The target is the disulphide bond corrector protein DsbC from Bacteroidota.

Target sequence: MKTLLLLAAGLFISLSGQGETLKPVKWSFTVTKTSEIEASILIKASINDGWHVYAQAIPEGGPLKATFSFIPARSYQLLGSVAEPKPIIRFEEFFNMNVSYFEEEVVFKQKIKLTGKGTIVKGAVKFMACSAKQCLPPETVEFSVPVK

Starting binder sequence: PLIPPSEALFEAFQSAYYAFSEELQRRGSPGESEEQQRRERKELRKEARELYREYMAEEEQQQ

Predicted starting complex, target first:
Amino acid sequence: MKTLLLLAAGLFISLSGQGETLKPVKWSFTVTKTSEIEASILIKASINDGWHVYAQAIPEGGPLKATFSFIPARSYQLLGSVAEPKPIIRFEEFFNMNVSYFEEEVVFKQKIKLTGKGTIVKGAVKFMACSAKQCLPPETVEFSVPVK
Amino acid sequence: PLIPPSEALFEAFQSAYYAFSEELQRRGSPGESEEQQRRERKELRKEARELYREYMAEEEQQQ
């Protein structure tokens, strides 16, 4: 019952209640300067027990891999790609393949070169999370991180 | 109450995925053959994977 509106008299049953929001993954975004001209953007996922978030390297036909996008600006340049720690690798029967994922917590890192003042790094992460019994729709989380 | 088509498709996928996951973990009933169990898992997986592919294709079109 997503667009349930309003005051509906409700005179008839809602068999699927209001869509309760399952939010097993919480994202936070920070920046750490490593020098006057270099910084790292830390993209952290906090993952509820029993859930996992798929990593960036997933075979074709598998779950949706994590992807990161950054809005270009003259005030910074990306240095390399988004780094991730070593993932858990496990065979998933549903996909019939080994998949890489994270549990509990993961921090992705993107290095940037600062080429201007007042840098604000904007972007998004698109990810997929599953538990043993269900998967959630892929979700996109936007971020905007000022570099002081 | 009405729900959007893409959401309905995902809900169908979730139900099929759950059924597959339960069947994957289930021990067989007395009298049930190993071939019967394997066939059931294969059918549930097929159903759930078809819905998954349809949902993902629909999501891709929105990009």
């Amino acid at each position: 019952m997503k667009t349930l509106l309003l005051l509906a008299a409700g005179l008839f049953i809602s068999l699927s209640g209001q869509g309760e929001t399952l939010k097993p993954v919480k994202w936070s975004f920070t920046v750490t300067k490593t020098s006057e001209i270099e910084a790292s953007i830390l993209i952290k996922a906090s993952i509820n027990d029993g859930w996992h978030v798929y990593a960036q390297a997933i075979p074709e036909g598998g779950p949706l891999k994590a992807t990161f996008s950054f809005i270009p600006a003259r005030s910074y340049q990306l240095l390399g790609s988004v780094a991730e720690p070593k993932p858990i690798i496990r065979f998933e029967e549903f996909f019939n393949m080994n998949v890489s994922y994270f549990e509990e917590e993961v921090v992705f890192k993107q290095k940037i070169k600062l080429t201007g003042k007042g840098t604000i790094v904007k972007g998004a992460v698109k990810f997929m999370a599953c538990s043993a019994k269900q998967c959630l729709p892929p979700e996109t989380v936007e971020f905007s991180v000022p570099v002081k | 109450p009405l729900i959007p088509p893409s959401e309905a498709l995902f809900e169908a996928f979730q139900s099929a995925y759950y059924a597959f996951s339960e069947e994957l973990q289930r021990r067989g009933s007395p009298g049930e053959s190993e071939e019967q169990q394997r066939r059931e898992r294969k059918e549930l997986r097929k159903e759930a994977r078809e819905l998954y592919r349809e949902y993902m294709a629909e999501e891709e079109q929105q990009q």

All structures and effects on binding described here are computed predictions, not measurements.

## Step 1: position 7

Each step is compared with the reference, the best design so far, which is initially the starting binder. The first mutation is E to Q at position 7, a site in the binder's first helix with no stable target contact. It is predicted to leave the binder about as potent as the reference, which is retained. Q7 makes no stable contact either, and binder F10 loses its packing on target C135. The charge here appears to matter little.

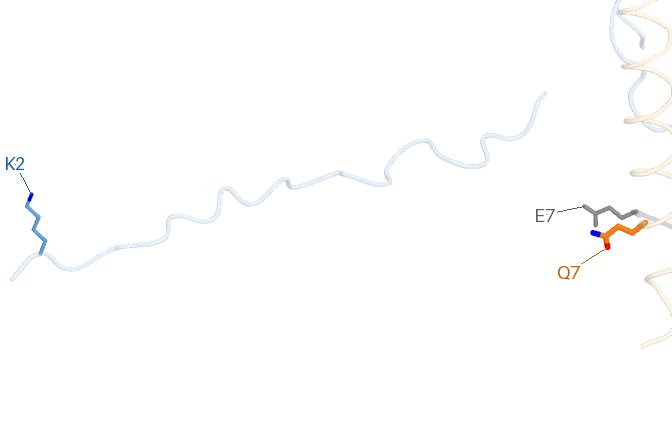
E to Q at position 7 near target K2, with the old side chain gray, the new one orange and target residues blue. Dashes in these pictures mark polar contacts in a single prediction; the description keeps to bonds found in a majority of the models.

## Step 2: positions 10 and 20

Two first-helix residues change: F to W at position 10, which packs on target C135, L136 and P137, and F to T at position 20, which packs on target E93 and F94. With both, the binder is predicted to bind worse, and they are dropped. W10 adds target P138, but T20 holds no contact. The pose shifts, and binder S21 and E22 lose their polar links to target A132 and K133. Threonine may be too small to cover F94, though either mutation could be responsible.

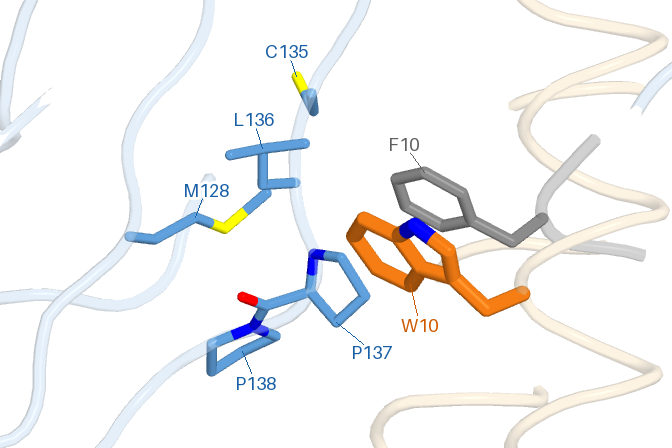
F to W at position 10, with target M128 and C135 to P138.

## Step 3: positions 7 and 45

E to R at position 7, away from the interface, is paired with R to G at position 45, where the second helix hydrogen-bonds to the backbone of target E93 and F94. The variant's predicted affinity comes out behind the reference, and it is discarded. No reliable bound structure emerges. Glycine has no side chain to make those bonds and tends to destabilize helices, making it the likelier cause.

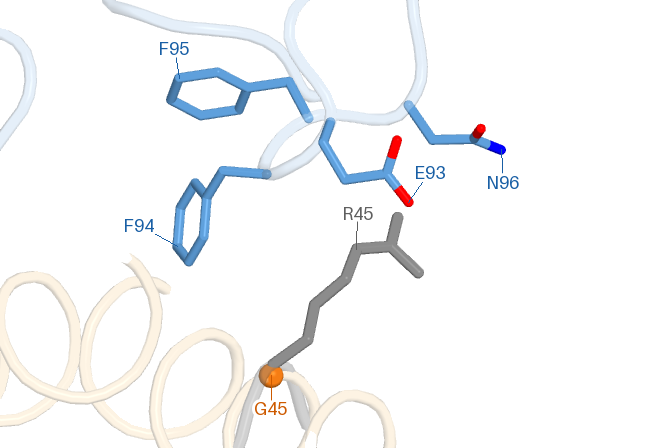
R to G at position 45, overlaid on the reference pose, with target E93 to N96.

## Step 4: positions 17 and 52

The mutations are Y to F at position 17 and Y to W at position 52. Y17, in the first helix, packs on target F94, K133, Q134 and C135. Y52, in the second, packs on target F95 and M128 and hydrogen-bonds to the G62 backbone. Predicted target engagement is comparable to the reference, which stays. Both new rings keep these contacts, and W52 adds target P63. The Y17 hydroxyl seems dispensable, and tryptophan's ring NH can plausibly replace the Y52 hydroxyl as a donor.

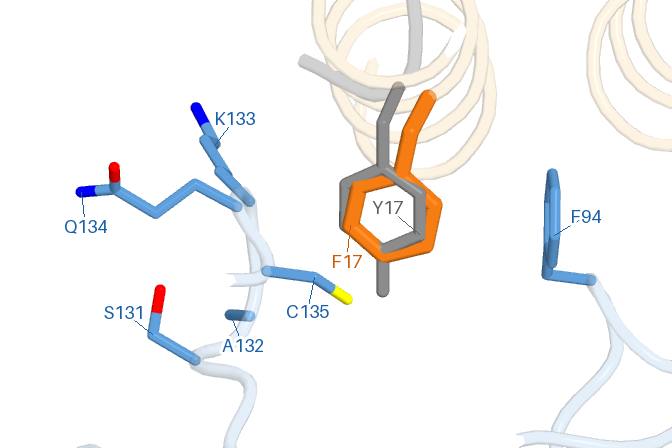
Y to F at position 17, with target F94 and S131 to C135.

## Step 5: position 45

R to Q at position 45 replaces the arginine that bonds to the backbone of target E93 and F94. In the model, the binder performs like the reference, and the mutation is not kept. Q45 bonds to the same backbone, suggesting that hydrogen-bond donation matters more here than positive charge.

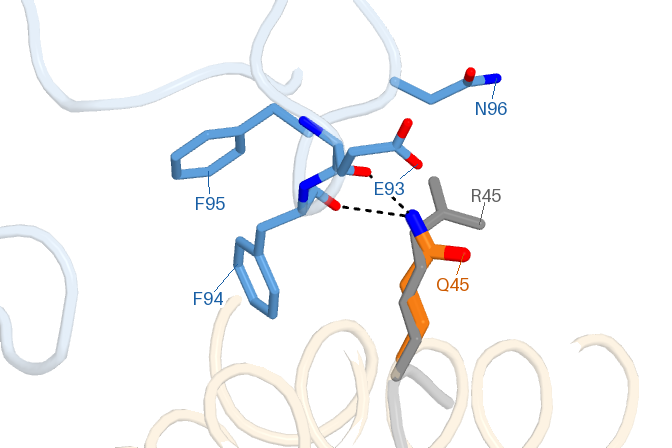
R to Q at position 45, with target E93 to N96.

## Step 6: positions 1 and 20

P to L at position 1 changes the binder's N-terminus, which has no lasting target contact, and F to H at position 20 changes the ring resting on target E93 and F94. Under these mutations, predicted binding is worse, and neither is kept. The model cannot place the binder with confidence. Histidine is smaller and more polar than phenylalanine and may suit the F94 ring poorly.

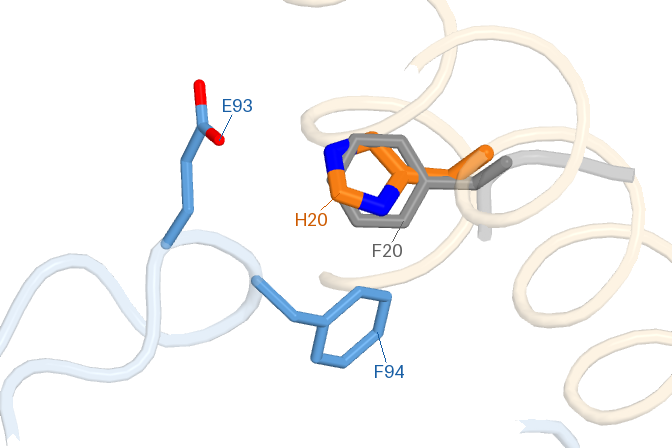
F to H at position 20, with target E93 and F94.

## Step 7: positions 14 and 48

Q to K at position 14 replaces a first-helix residue that hydrogen-bonds to the backbone of target C135. A to E at position 48 replaces a second-helix residue packed on target F94. The pair is predicted to render the binder far less potent, and it is rejected. No dependable pose is found. Lysine may not reproduce the amide's bond, and glutamate would press a larger, charged group against F94, but the two effects cannot be separated.

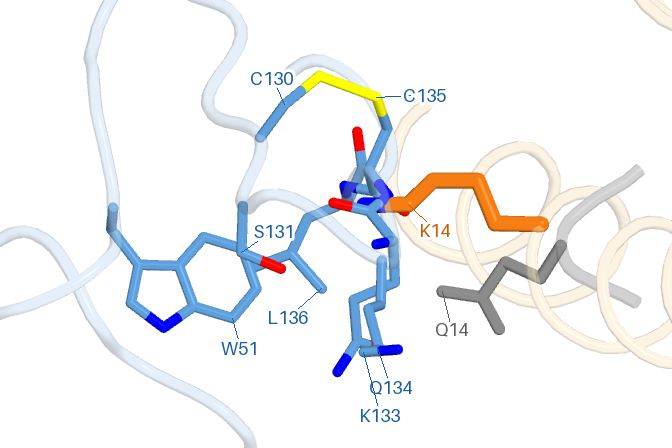
Q to K at position 14, overlaid on the reference pose, with target W51, C130, S131 and K133 to L136.

## Step 8: position 20

The only mutation is F to K at position 20, the residue packed on target E93 and F94. Given this change, the binder is expected to bind far worse, so F20 stays. The binding mode becomes uncertain. Although lysine could in principle pair with E93, the result suggests that nonpolar packing on F94 is worth much more.

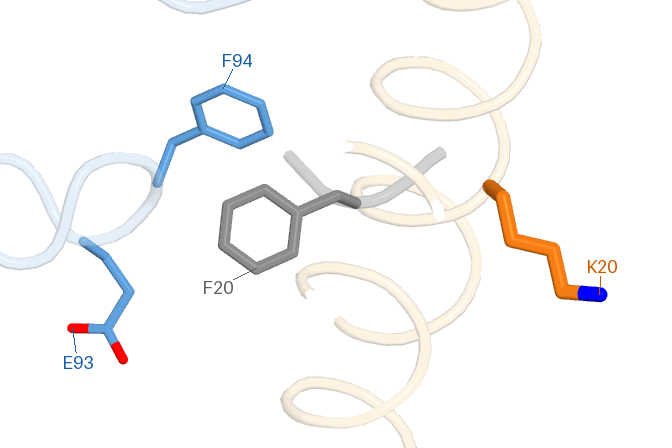
F to K at position 20, overlaid on the reference pose, with target E93 and F94.

## Step 9: positions 1 and 20

P to K at position 1, outside the interface, accompanies F to H at position 20, against target E93 and F94. Computed affinity falls behind the reference, and the variant is set aside. Again there is no reliable pose. The same outcome with either leucine or lysine at position 1 points to the shared histidine.

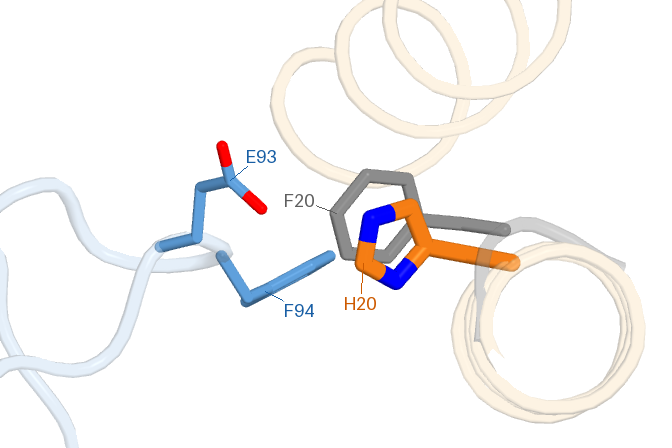
F to H at position 20, shown beside target E93 and F94.

## Step 10: position 18

Y to A at position 18 removes a first-helix ring that packs on target K133. The predicted effect on target engagement is negligible, and the reference stands. A18 only grazes K133, so this packing apparently contributes little.

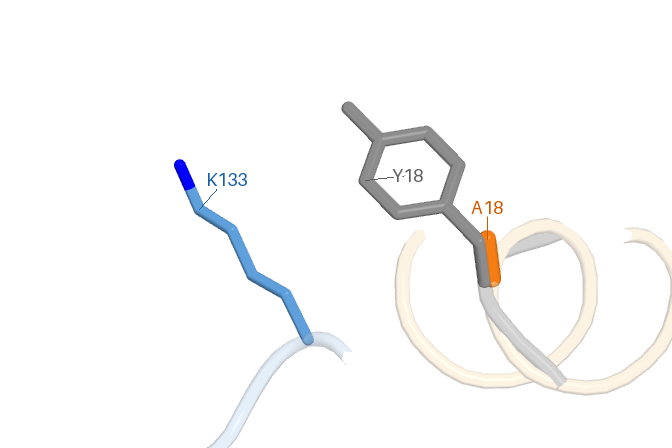
Y to A at position 18, with target K133.

## Step 11: positions 7 and 18

E to R at position 7, which lacks a target partner, is combined with Y to M at position 18, which lies on target K133. The modelled binder performs like the reference and does not replace it. R7 stays free of stable contacts, and M18 brushes target K133 and Q134. Binder Q14 gains a hydrogen bond to Q134, while binder E22 loses its salt bridge to K133. The tolerance of R7 supports glycine as the cause in step 3.

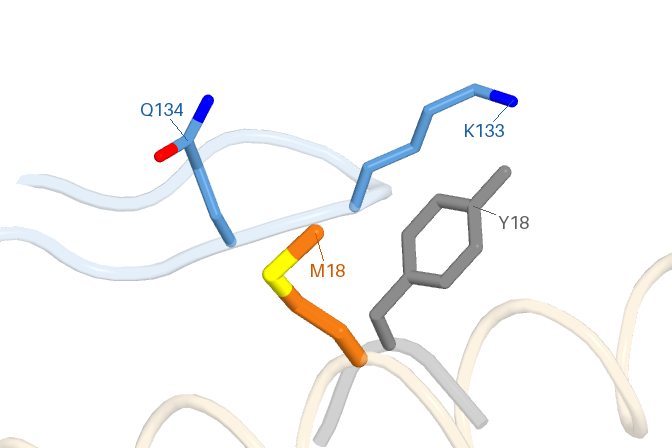
Y to M at position 18, with target K133 and Q134.

## Step 12: positions 18 and 52

Y to D at position 18 removes the ring on target K133, and Y to S at position 52 removes the ring that engages target G62, F95 and M128. Binding is predicted to be worse, and both are dropped. D18 hardly reaches K133 and Q134, S52 only skims F95 and loses the G62 bond, and the pose shifts. Since position 18 tolerates alanine and methionine, the missing ring at 52 is the likelier cause, though aspartate's low helix propensity may contribute.

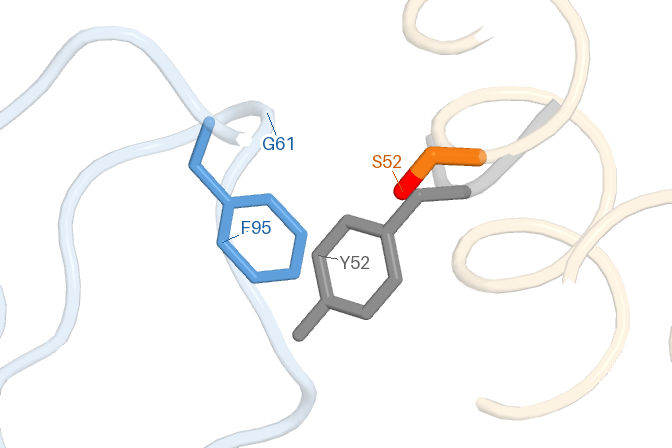
Y to S at position 52, with the old binder overlaid on the new pose, near target G61 and F95.

## Step 13: positions 17 and 45

Y to V at position 17 alters the residue spanning target F94 and K133 to C135, and R to L at position 45 alters the one bonded to the backbone of target E93 and F94. Together they are predicted to make the binder far less potent, and they are discarded. The model settles on no trustworthy pose. Valine is probably too short to span its site, and leucine's side chain cannot hydrogen-bond, so either could explain the loss.

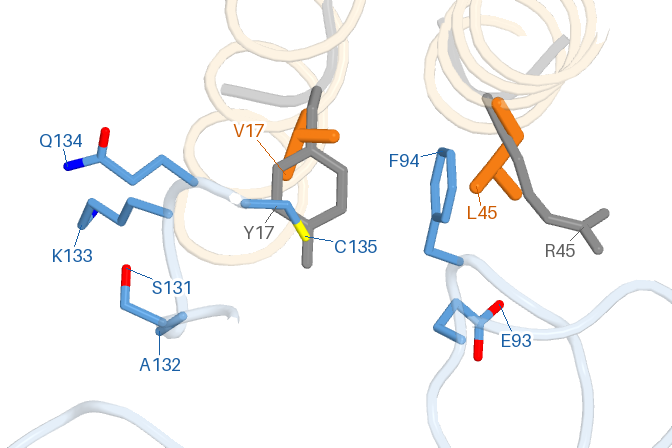
Y to V at position 17 and R to L at position 45, overlaid on the reference pose, with target E93, F94 and S131 to C135.

## Step 14: position 49

The mutation is R to I at position 49, a second-helix residue that packs on target F94 and hydrogen-bonds to its backbone. With it, the binder is expected to bind far better, and the variant becomes the reference. I49 gives up the hydrogen bond but packs on both F94 and F95. A compact hydrophobic side chain probably suits these adjacent rings better than a flexible, charged one that is costly to bury.

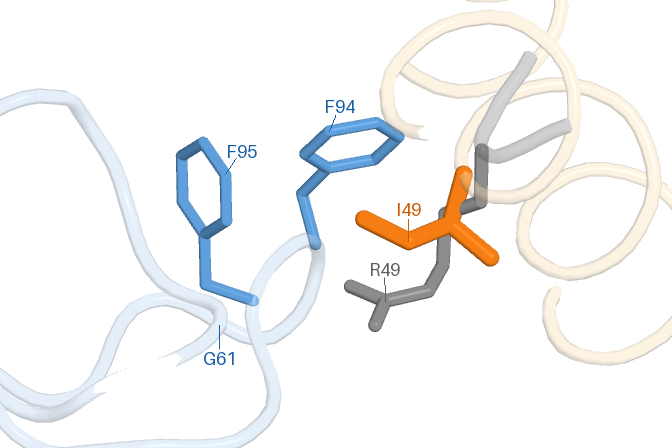
R to I at position 49, with target G61, F94 and F95.

## Step 15: positions 17 and 55

Y to W at position 17 enlarges a ring that now packs on target F94, K133 and Q134. Y to M at position 55 replaces a second-helix ring on target P138. Predicted affinity comes out far behind the new reference, and neither is kept. W17 adds target C135, which binder F10 loses, and M55 packs on target P137 instead of P138. The contacts do not explain so large a drop, although crowding by tryptophan or the loss of ring-on-proline packing is possible.

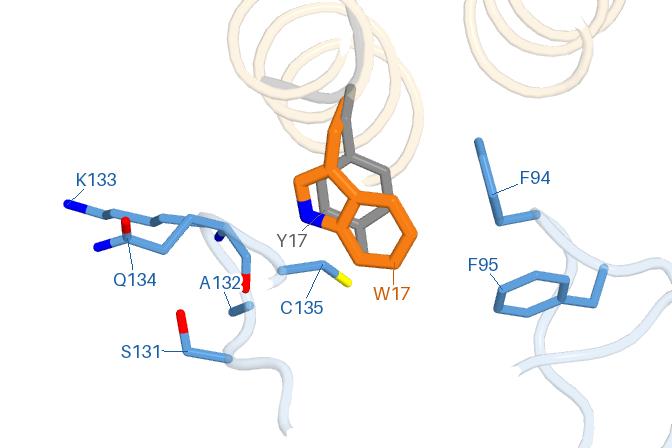
Y to W at position 17, with target F94, F95 and S131 to C135.

## Step 16: position 20

F to N at position 20 puts an amide in place of the ring on target E93 and F94. Predicted target engagement is greatly reduced, and the reference is unchanged. The binder has no well-defined pose. As with threonine, histidine and lysine, a more polar residue seems unable to substitute for phenylalanine, even with I49 present.

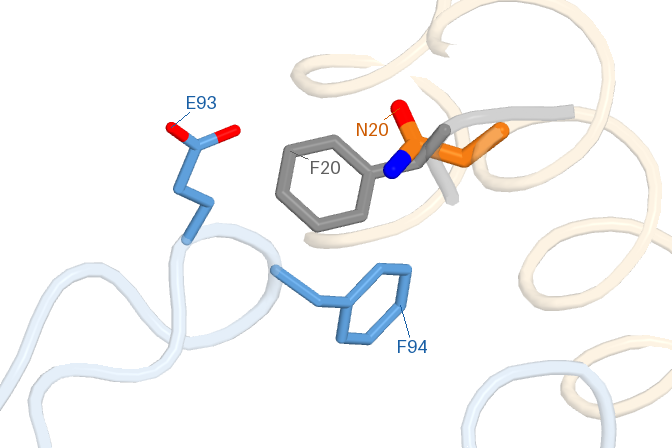
F to N at position 20, with target E93 and F94.

## Step 17: positions 10 and 56

F to M at position 10 changes the residue on target C135, L136 and P137, and M to K at position 56 changes a second-helix residue on target L64. In the prediction, the binder performs like the reference, which is retained. M10 keeps only P137, and K56 lightly touches target G62. The lost packing appears to be of secondary importance.

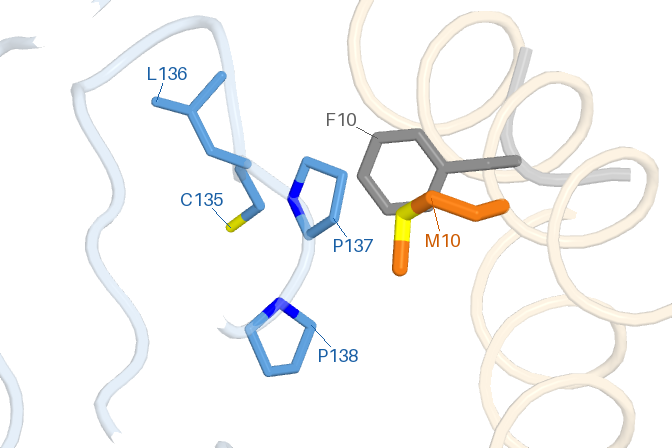
F to M at position 10, with target C135 to P138.

## Step 18: positions 17 and 59

Y to F at position 17, on target F94, K133 and Q134, is paired with E to Y at position 59, a residue late in the second helix with no stable target contact. Under these mutations, predicted binding is better, and both are carried forward. F17 adds target C135, Y59 packs on target L64 and P138, and binder Q63 gains a hydrogen bond to target K126. Y59 plausibly helps by extending the nonpolar interface. F17 brought no evident gain in step 4, but neither mutation is tested alone.

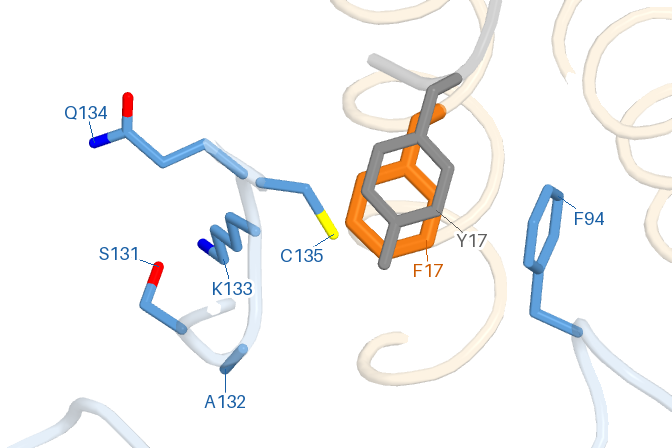
Y to F at position 17, shown among target F94 and S131 to C135.

## What the target favors

The best design carries R to I at position 49, Y to F at position 17 and E to Y at position 59. It has a confidently modelled interface and is predicted to bind far better than the starting binder.

Final binder sequence: PLIPPSEALFEAFQSAFYAFSEELQRRGSPGESEEQQRRERKELRKEAIELYREYMAEYEQQQ

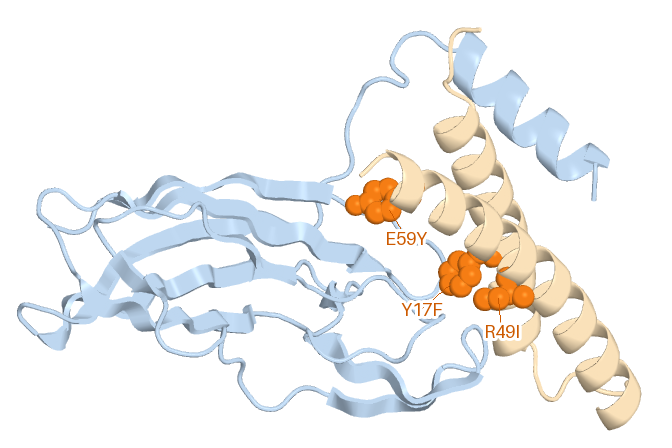
The final complex, with the target pale blue, the binder pale orange and the side chains that differ from the start as orange spheres.

The predictions favor a nonpolar enclosure for target F94 and F95. On the binder, this means phenylalanine at 20, isoleucine at 49, phenylalanine or tyrosine at 17, and tyrosine or tryptophan at 52, where the ring also bonds to target G62. Arginine or glutamine at 45 supplies hydrogen bonds to the backbone of target E93 and F94. Tyrosines at 55 and 59 cover target P138, with 59 also reaching L64. Binder positions 7 and 18 appear permissive, and M10 with K56 is tolerated.

The predictions argue most clearly against polar or charged residues at binder position 20, and they favor isoleucine over arginine at 49. On the weaker evidence of paired mutations, they also disfavor glycine or leucine at 45, valine or tryptophan at 17, serine at 52, methionine at 55, and charged replacements for Q14 and A48.